# Tuning a minibinder against a bacterial Nudix hydrolase

The surface this binder covers, on a bacterial Nudix hydrolase domain-containing protein, is a largely hydrophobic patch of strands bordered by loops and the start of a helix. The loops mix prolines and a phenylalanine with several acidic side chains. The binder is a helical miniprotein of 82 residues.

Target sequence: MTIGRFYAGIAALIWSPKTKQYLLLRRSAQKDFAPGAWECVTGRVDQGEGFEDALRREVREELGVDVQIEHILGTTHFYRGDPAFENELVGVIYLCSLSNPSSIHIGPEHSEFRWLSAQQSLDLLSAPDPSTRWARRVIERAEAIRLMLPANLVKFQSRTGFELG

Starting binder sequence: SIEEILSKMSDEELNEILRILVKAIDKTEREIENSDDGEKVEKLKAILSKLKRLLWQTAMYMLERGIKVEISENYFYQFLFR

The two are predicted to dock like this:
């Protein structure tokens, strides 16, 4: 029996501890899917990478910054369209912090960015499509978890990371 | 306009369009994956781009008006984790 193969993915929801705001990015009007939709950073893990290296690479590519990984918010599973083996993806969603919110440099994939409170983020993420609903769930989960995390746990996780292998 | 055209269709007709578009997208993606001809691949990518735009436009038209979209939610997740 052959072991199944999956794309691996990461999502980074970035927040500013100073302002308690989340970063949302607006997809370019030129995109085929969801032009103008608001999203967090997402990407695929390359061969030879772990999740955290992939996350840092994607954030650097899309925003030009380095972030601190604070917590795992959850996981996701879906097919990229047709439910065929070559389309299946599993992913990890991270909460990340950025100490200097003004350091962002977006690339051509996005037309703008905004720093928003949790409520402002949810108000902005109002479109009825499943991917916008997914983004709202990420914001809701991040806000709830962030407020429950003990400071010493956050410090420990930021210093040590999550990858044991 | 695309909206004017879509407004003349029944819910059933709109969902049939979505099913046709997802089949065409899947077929086009398979053709791209199976080809090593650079010129053919570029033409197929242009077709794929147009199909994806039409899928999104049609699906969003329906969702914004409360029309049930019968294709899988998986097609809305395609741009996540790209």
């Amino acid at each position: 029996m052959t072991i199944g193969r999956f794309y691996a993915g990461i999502a980074a929801l970035i927040w500013s501890p100073k302002t308690k705001q989340y970063l949302l990015l607006r997809r370019s009007a030129q995109k085929d899917f969801a032009p103008g939709a608001w999203e967090c950073v997402t990407g695929r893990v390359d061969q030879g990478e772990g999740f955290e290296d992939a996350l840092r690479r994607e954030v650097r590519e899309e925003l030009g910054v380095d972030v601190q990984i604070e917590h795992i918010l959850g996981t996701t599973h879906f097919y990229r369209g047709d439910p065929a083996f070559e389309n299946e993806l599993v992913g990890v969603i991270y909460l990340c912090s950025l100490s200097n919110p003004s350091s962002i440099h977006i690339g051509p994939e996005h037309s703008e960015f905004r720093w928003l409170s949790a409520q402002q983020s949810l108000d902005l993420l109002s479109a009825p499509d499943p991917s916008t609903r997914w983004a709202r769930r990420v914001i809701e989960r991040a806000e709830a978890i962030r407020l429950m995390l003990p400071a010493n746990l956050v410090k420990f996780q930021s210093r040590t990371g999550f990858e044991l292998g | 306009s695309i909206e004017e055209i879509l407004s003349k269709m029944s819910d059933e007709e709109l969902n049939e369009i979505l099913r046709i578009l997802v089949k065409a997208i899947d077929k086009t993606e398979r053709e791209i994956e199976n080809s090593d001809d650079g010129e053919k691949v570029e033409k197929l990518k242009a077709i794929l781009s147009k199909l994806k735009r039409l899928l999104w436009q049609t699906a969003m038209y329906m969702l914004e008006r409360g029309i049930k979209v019968e294709i899988s939610e998986n097609y809305f997740y395609q741009f996540l984790f790209r």

Nothing here is measured; every structure and outcome is a computed prediction. Each mutant is made from, and compared with, the best binder so far, called the working design. Swaps always refer to the binder.

## R53Y, W56E and F81V

Together, R53Y, W56E and F81V are a large predicted loss for binding. In the working design, binder Arg53 touches target Asp32, Trp56 covers target Phe33, Ala34, Pro35 and Asp129, and Phe81 nestles among target residues including Ile10, Phe78, Leu89 and Trp134. The mutant cannot be placed reliably. Losing two large aromatic groups is a plausible cause, though no swap is isolated.

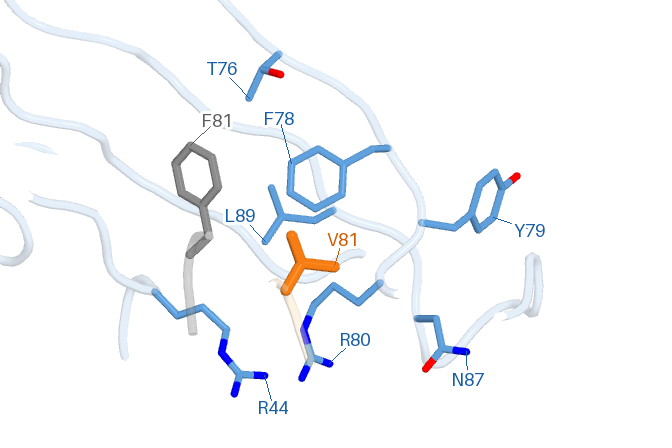
F81V laid onto the earlier pose, with the old side chain gray, the new one orange, and target residues including Thr76, Phe78 and Leu89 blue. Dashes in these pictures mark polar contacts in a single prediction; a bond that most other predictions lack is treated as absent in the text.

## D26K and M60K

With D26K and M60K, the modelled association seems to deteriorate. On binder helix 2, Lys26 turns a like-charge encounter with target Asp82 into a salt bridge. On helix 3, however, Lys60 gives up methionine's contacts with target Pro128 and Asp129. The lost packing may outweigh the new charge pair.

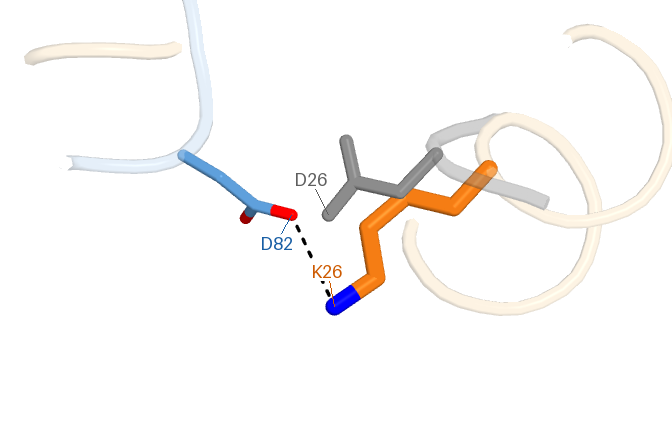
D26K beside target Asp82.

## W56Y

My guess is that W56Y leaves predicted binding about unchanged. Tyrosine still covers target Phe33, Ala34 and Pro35, although it misses Asp129, so a smaller aromatic ring appears sufficient. The working design keeps Trp56.

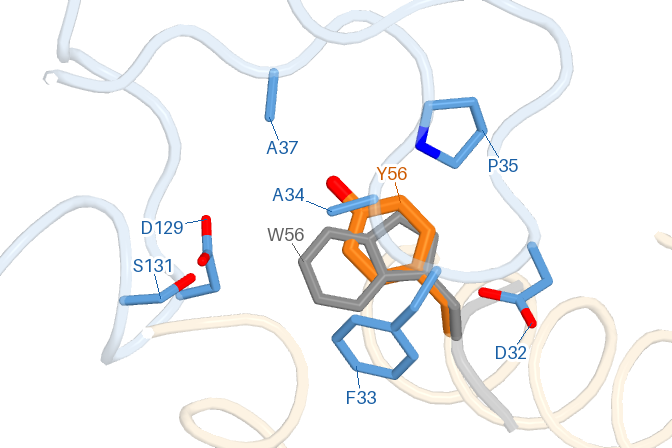
W56Y with target Phe33, Ala34, Pro35 and Asp129.

## W56L and Y75D

The pair W56L and Y75D is a large computed loss, with no dependable bound arrangement. Leucine removes the ring facing target Phe33, while aspartate replaces a helix 4 tyrosine that rests on target Gly81 and Asp82. Reduced packing and repulsion between acids could both contribute.

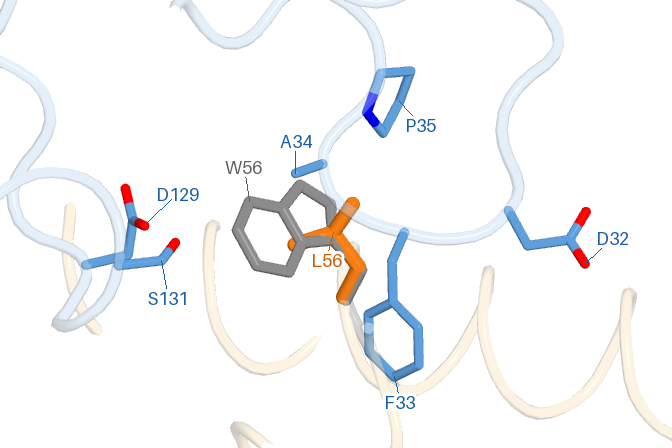
W56L laid onto the earlier pose, near target Phe33, Ala34 and Pro35.

## S49D, R53K and L63F

With S49D, R53K and L63F, the predicted association weakens. Binder Ser49 hydrogen-bonds to target Asp32; aspartate loses that bond and brings a like charge close, a likely cost. Binder Lys53 keeps touching the same target residue. Binder Phe63 adds target Pro130, but binder Met60 and Phe76 each lose some packing.

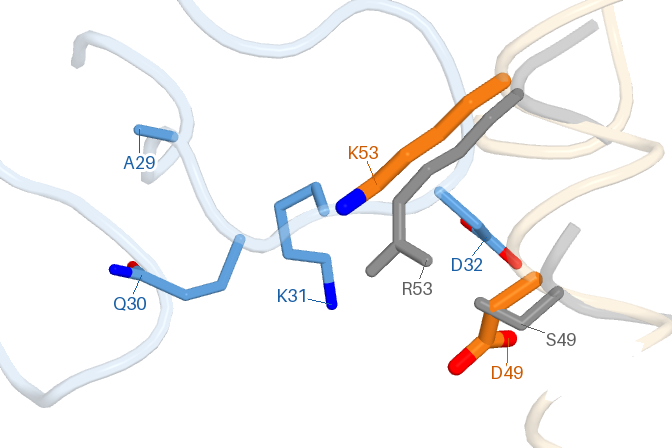
R53K and S49D by the target loop from Ala29 to Asp32.

## N74M and F79H

I expect N74M and F79H to leave binding much as it is. Binder Met74 loses a hydrogen bond to the backbone of target Tyr79 but picks up target Phe78. Binder His79 preserves the ring contacts with target Arg27, Phe33 and Ala34, and hydrogen-bonds to Ser131. These trades may cancel, and neither swap is kept.

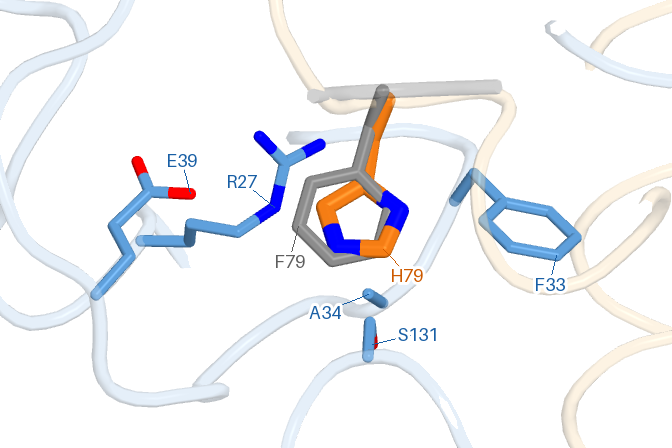
F79H among target Arg27, Phe33, Ala34 and Ser131.

## D26H and M60Y

D26H with M60Y is a predicted loss for binding. Binder His26 stays against target Asp82 without the negative charge. Binder Tyr60 trades target Asp129 for Ala127, and binder Glu64 loses touch with target Pro128. Perhaps the rigid ring fits this loop less well than flexible methionine.

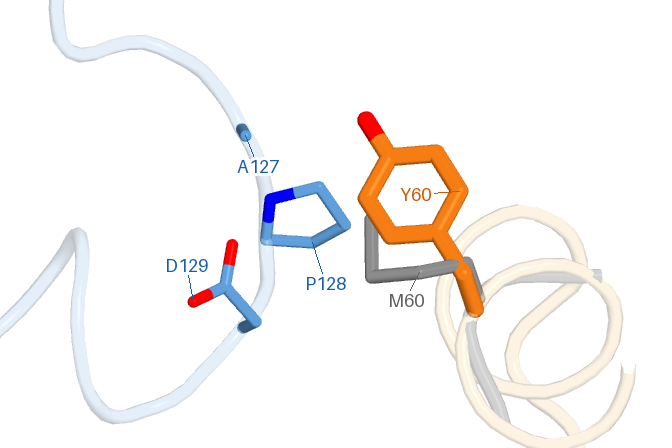
M60Y beside target Ala127, Pro128 and Asp129.

## S49V, N74Y and L80A

With S49V, N74Y and L80A, the computed association seems to worsen. Binder Val49 cannot make serine's hydrogen bond to target Asp32, Tyr74 drops the bond to the backbone of target Tyr79, and Ala80 no longer reaches target Trp134. New contacts, including a salt bridge from binder Lys52 to target Asp32, apparently do not compensate.

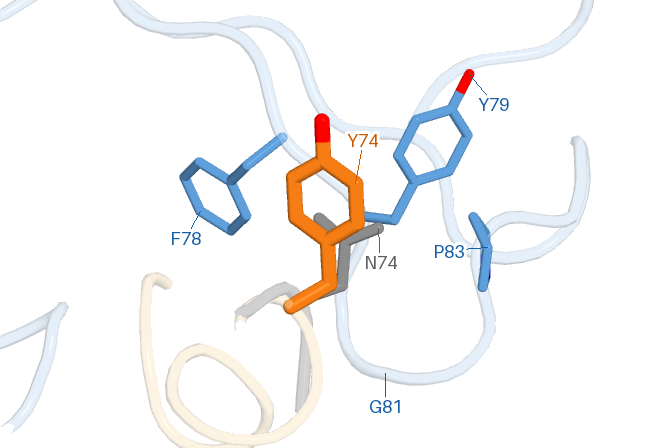
N74Y with target Phe78, Tyr79, Gly81 and Pro83.

## E64Y and Q78M

My reading is that E64Y and Q78M strengthen predicted binding, and both enter the working design. Binder Tyr64 extends its position's contact from target Pro128 to Ala127. Binder Met78 reaches target Phe33, a natural partner for a nonpolar chain, and the backbones of binder residues 78 and 80 bond to target Arg80. These gains may outweigh the hydrogen bonds lost by binder Ser49 and Asn74, but neither swap can take sole credit.

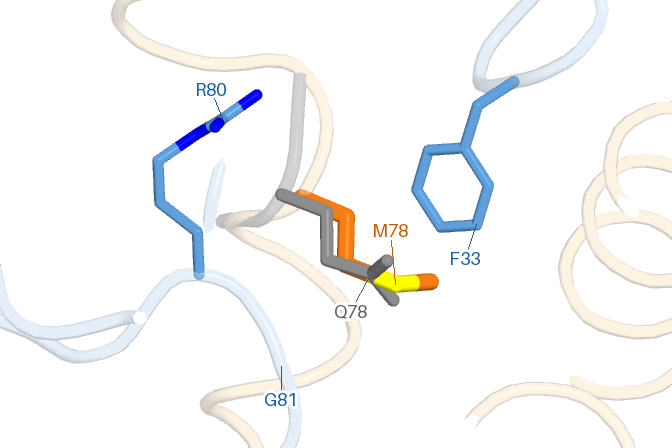
Q78M among target Phe33, Arg80 and Gly81.

## L55F, F76R and Y77E

L55F, F76R and Y77E amount to a large predicted loss, leaving the binder's placement uncertain. Before the swaps, binder Leu55 only grazes target Phe33, whereas binder Phe76 and Tyr77 both lean on target Pro130. Aromatic rings stack well against proline, and charged replacements probably disrupt that fit.

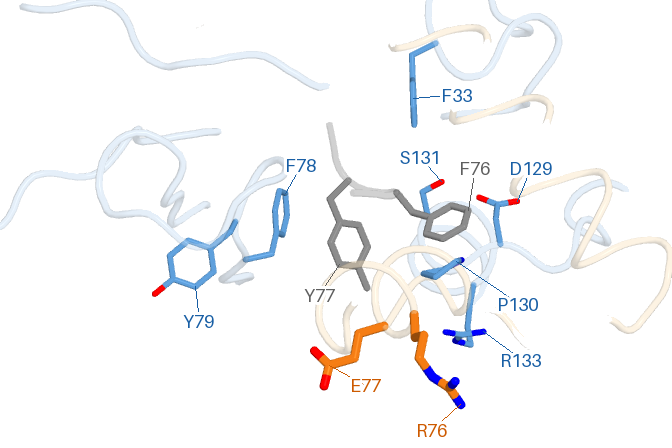
Y77E and F76R laid onto the earlier pose, near target Phe78, Pro130 and Ser131.

## F79D

With F79D, the modelled association seems to improve, and the swap is carried forward. Binder Asp79 gives up packing against target Ala34 and Ser131, keeps Phe33, and forms a salt bridge with target Arg27. Because this swap comes alone, the gain belongs to it. The charge pair seems worth more than the ring, even with target Asp32 nearby.

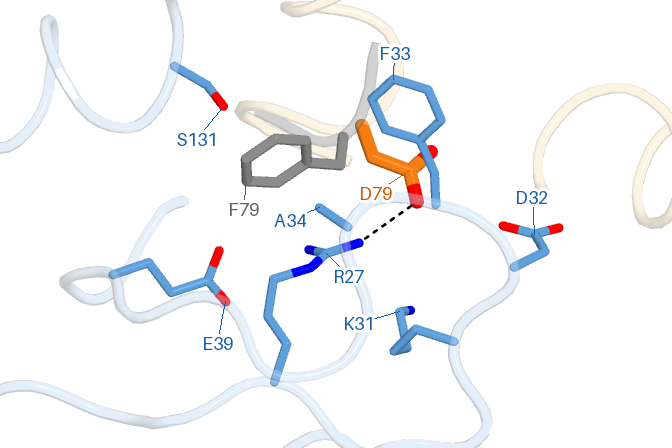
F79D with target Arg27, Asp32 and Phe33.

## K52E, Y77F and D79L

I expect K52E, Y77F and D79L to weaken binding greatly. Binder Leu79 forfeits the bridge to target Arg27, and Glu52 sets an acid beside target Asp32. Binder Phe77 keeps tyrosine's contacts with target Phe78, Pro130 and Ser131, so the charge changes are the likelier explanation.

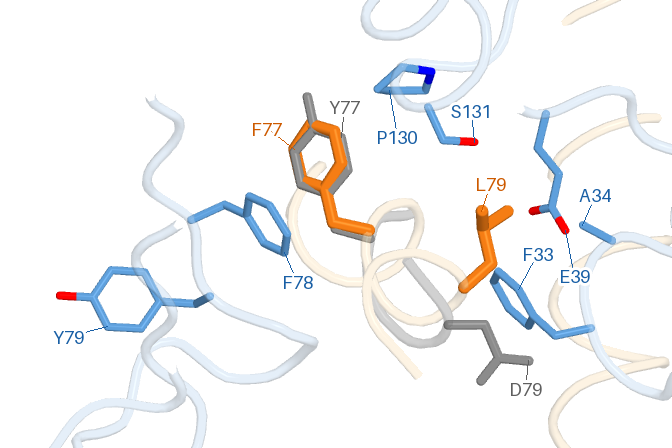
Y77F and D79L near target Phe33, Phe78, Pro130 and Ser131.

## D26Y, M78D and R82Y

D26Y, M78D and R82Y are a large computed loss. The binder's terminal Arg82 forms salt bridges with target Glu58 and Glu62, whereas tyrosine merely brushes target Thr42 and Arg80. Binder Asp78 puts a charge against nonpolar target Phe33. Either change could be costly, while binder Tyr26 maintains contact with target Asp82.

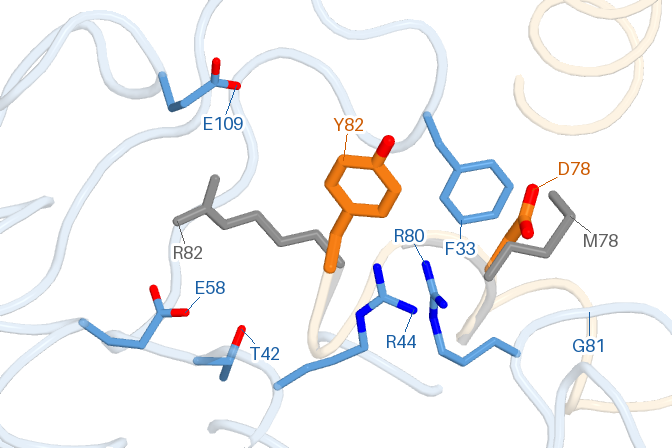
R82Y and M78D with target Phe33, Thr42, Glu58 and Arg80.

## E33R, K52R and A59G

With E33R, K52R and A59G, the predicted association improves, and all three join the working design. On helix 2, binder Arg33 replaces a like-charge approach to target Glu86 with a salt bridge. On helix 3, binder Arg52 bridges to target Asp32, which lysine only touches, and lies against target Phe33. Binder position 59 makes no consistent contact before or after, so charge matching is the likeliest reason.

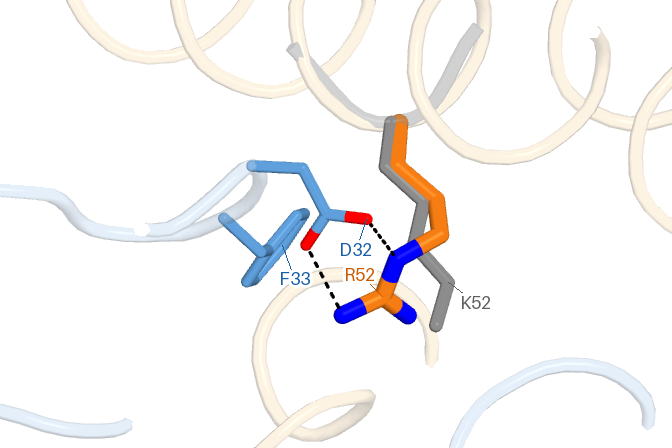
K52R beside target Asp32 and Phe33.

## M78I

My guess is that M78I weakens predicted binding. Isoleucine retains both the contact with target Phe33 and the backbone bond to target Arg80, so its own contacts do not explain the result. Its branched shape may disturb neighbors: binder Arg52 loses packing with target Phe33, and binder Asp79 with target Arg27.

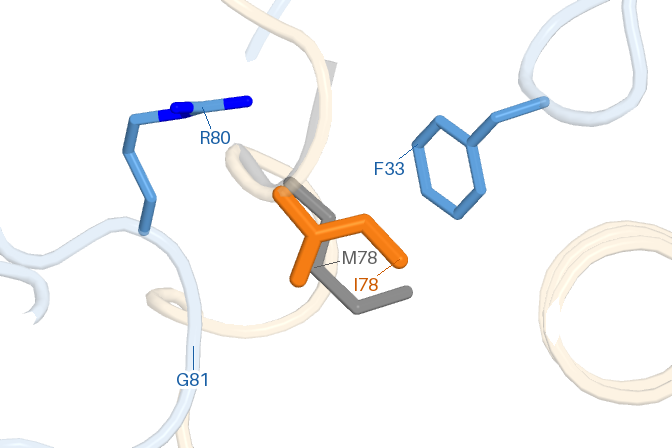
M78I among target Phe33, Arg80 and Gly81.

## D26K, R33Q and Y75F

D26K, R33Q and Y75F are a predicted loss for binding. Binder Lys26 again bridges to target Asp82, and Phe75 keeps the contacts with target Gly81 and Asp82. Binder Gln33, however, lets go of target Glu86, suggesting that this bridge matters more than the one gained.

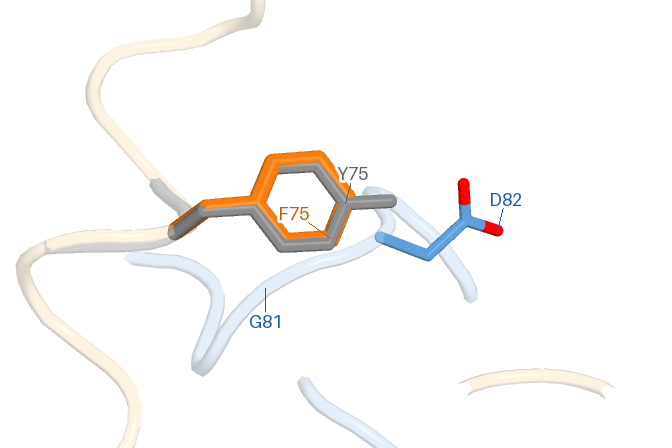
Y75F beside target Gly81 and Asp82.

## M60K and F81H

With M60K and F81H, the modelled association deteriorates sharply, and no trustworthy complex emerges. Lysine replaces the methionine lying on target Pro128 and Asp129, while histidine offers a polar ring to the target's hydrophobic patch. M60K accompanies a milder loss when paired with D26K, which points toward F81H without isolating it.

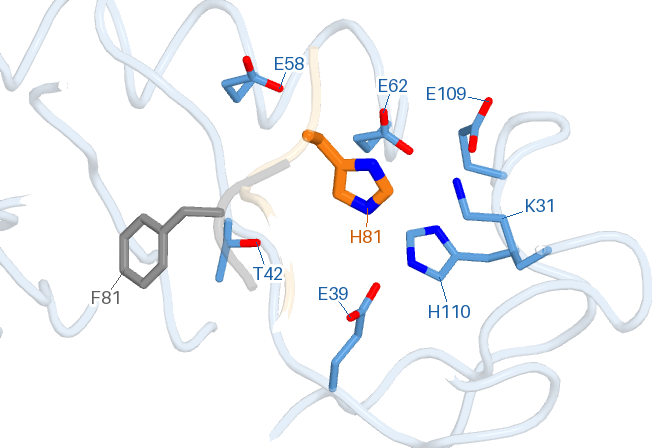
F81H laid onto the earlier pose, with target Glu39, Thr42, Glu58 and Glu62.

## What this target wants from a binder

The best design carries E33R, K52R, A59G, E64Y, Q78M and F79D. It is predicted to bind far better than the start, with a confidently modelled interface.

Final binder sequence: SIEEILSKMSDEELNEILRILVKAIDKTEREIRNSDDGEKVEKLKAILSKLRRLLWQTGMYMLYRGIKVEISENYFYMDLFR

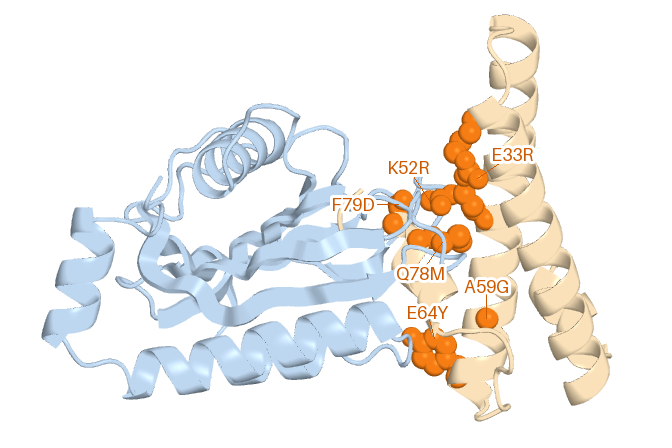
The whole final complex, with the target pale blue, the binder pale orange, and side chains that differ from the start as orange spheres.

The predictions favor a hydrophobic center, with binder Phe81 on the target's strands, Leu80 against target Trp134, and aromatic residues 76 and 77 around target Pro130. Binder position 56 accepts tryptophan or tyrosine. Methionine is favored at binder positions 60 and 78, along with tyrosine at 64. Much of this is inferred from grouped swaps.

Around that center, they favor matched polar partners: binder Asp79 for target Arg27, binder Arg33 for target Glu86, and binder Arg52 and Ser49 for target Asp32. Of these, only Asp79 is supported by a swap made alone. Binder Arg82 is less certain, since the mutant replacing it fares badly, yet its contacts are absent from the final interface.

The predictions argue against acids at binder positions 49, 52 and 75, charges in place of the hydrophobic contacts at 56, 60 and 76 to 78, a smaller or polar residue at 81, and isoleucine at 78. A new salt bridge is no guarantee either: both mutants that pair binder Lys26 with target Asp82 are predicted to bind less well.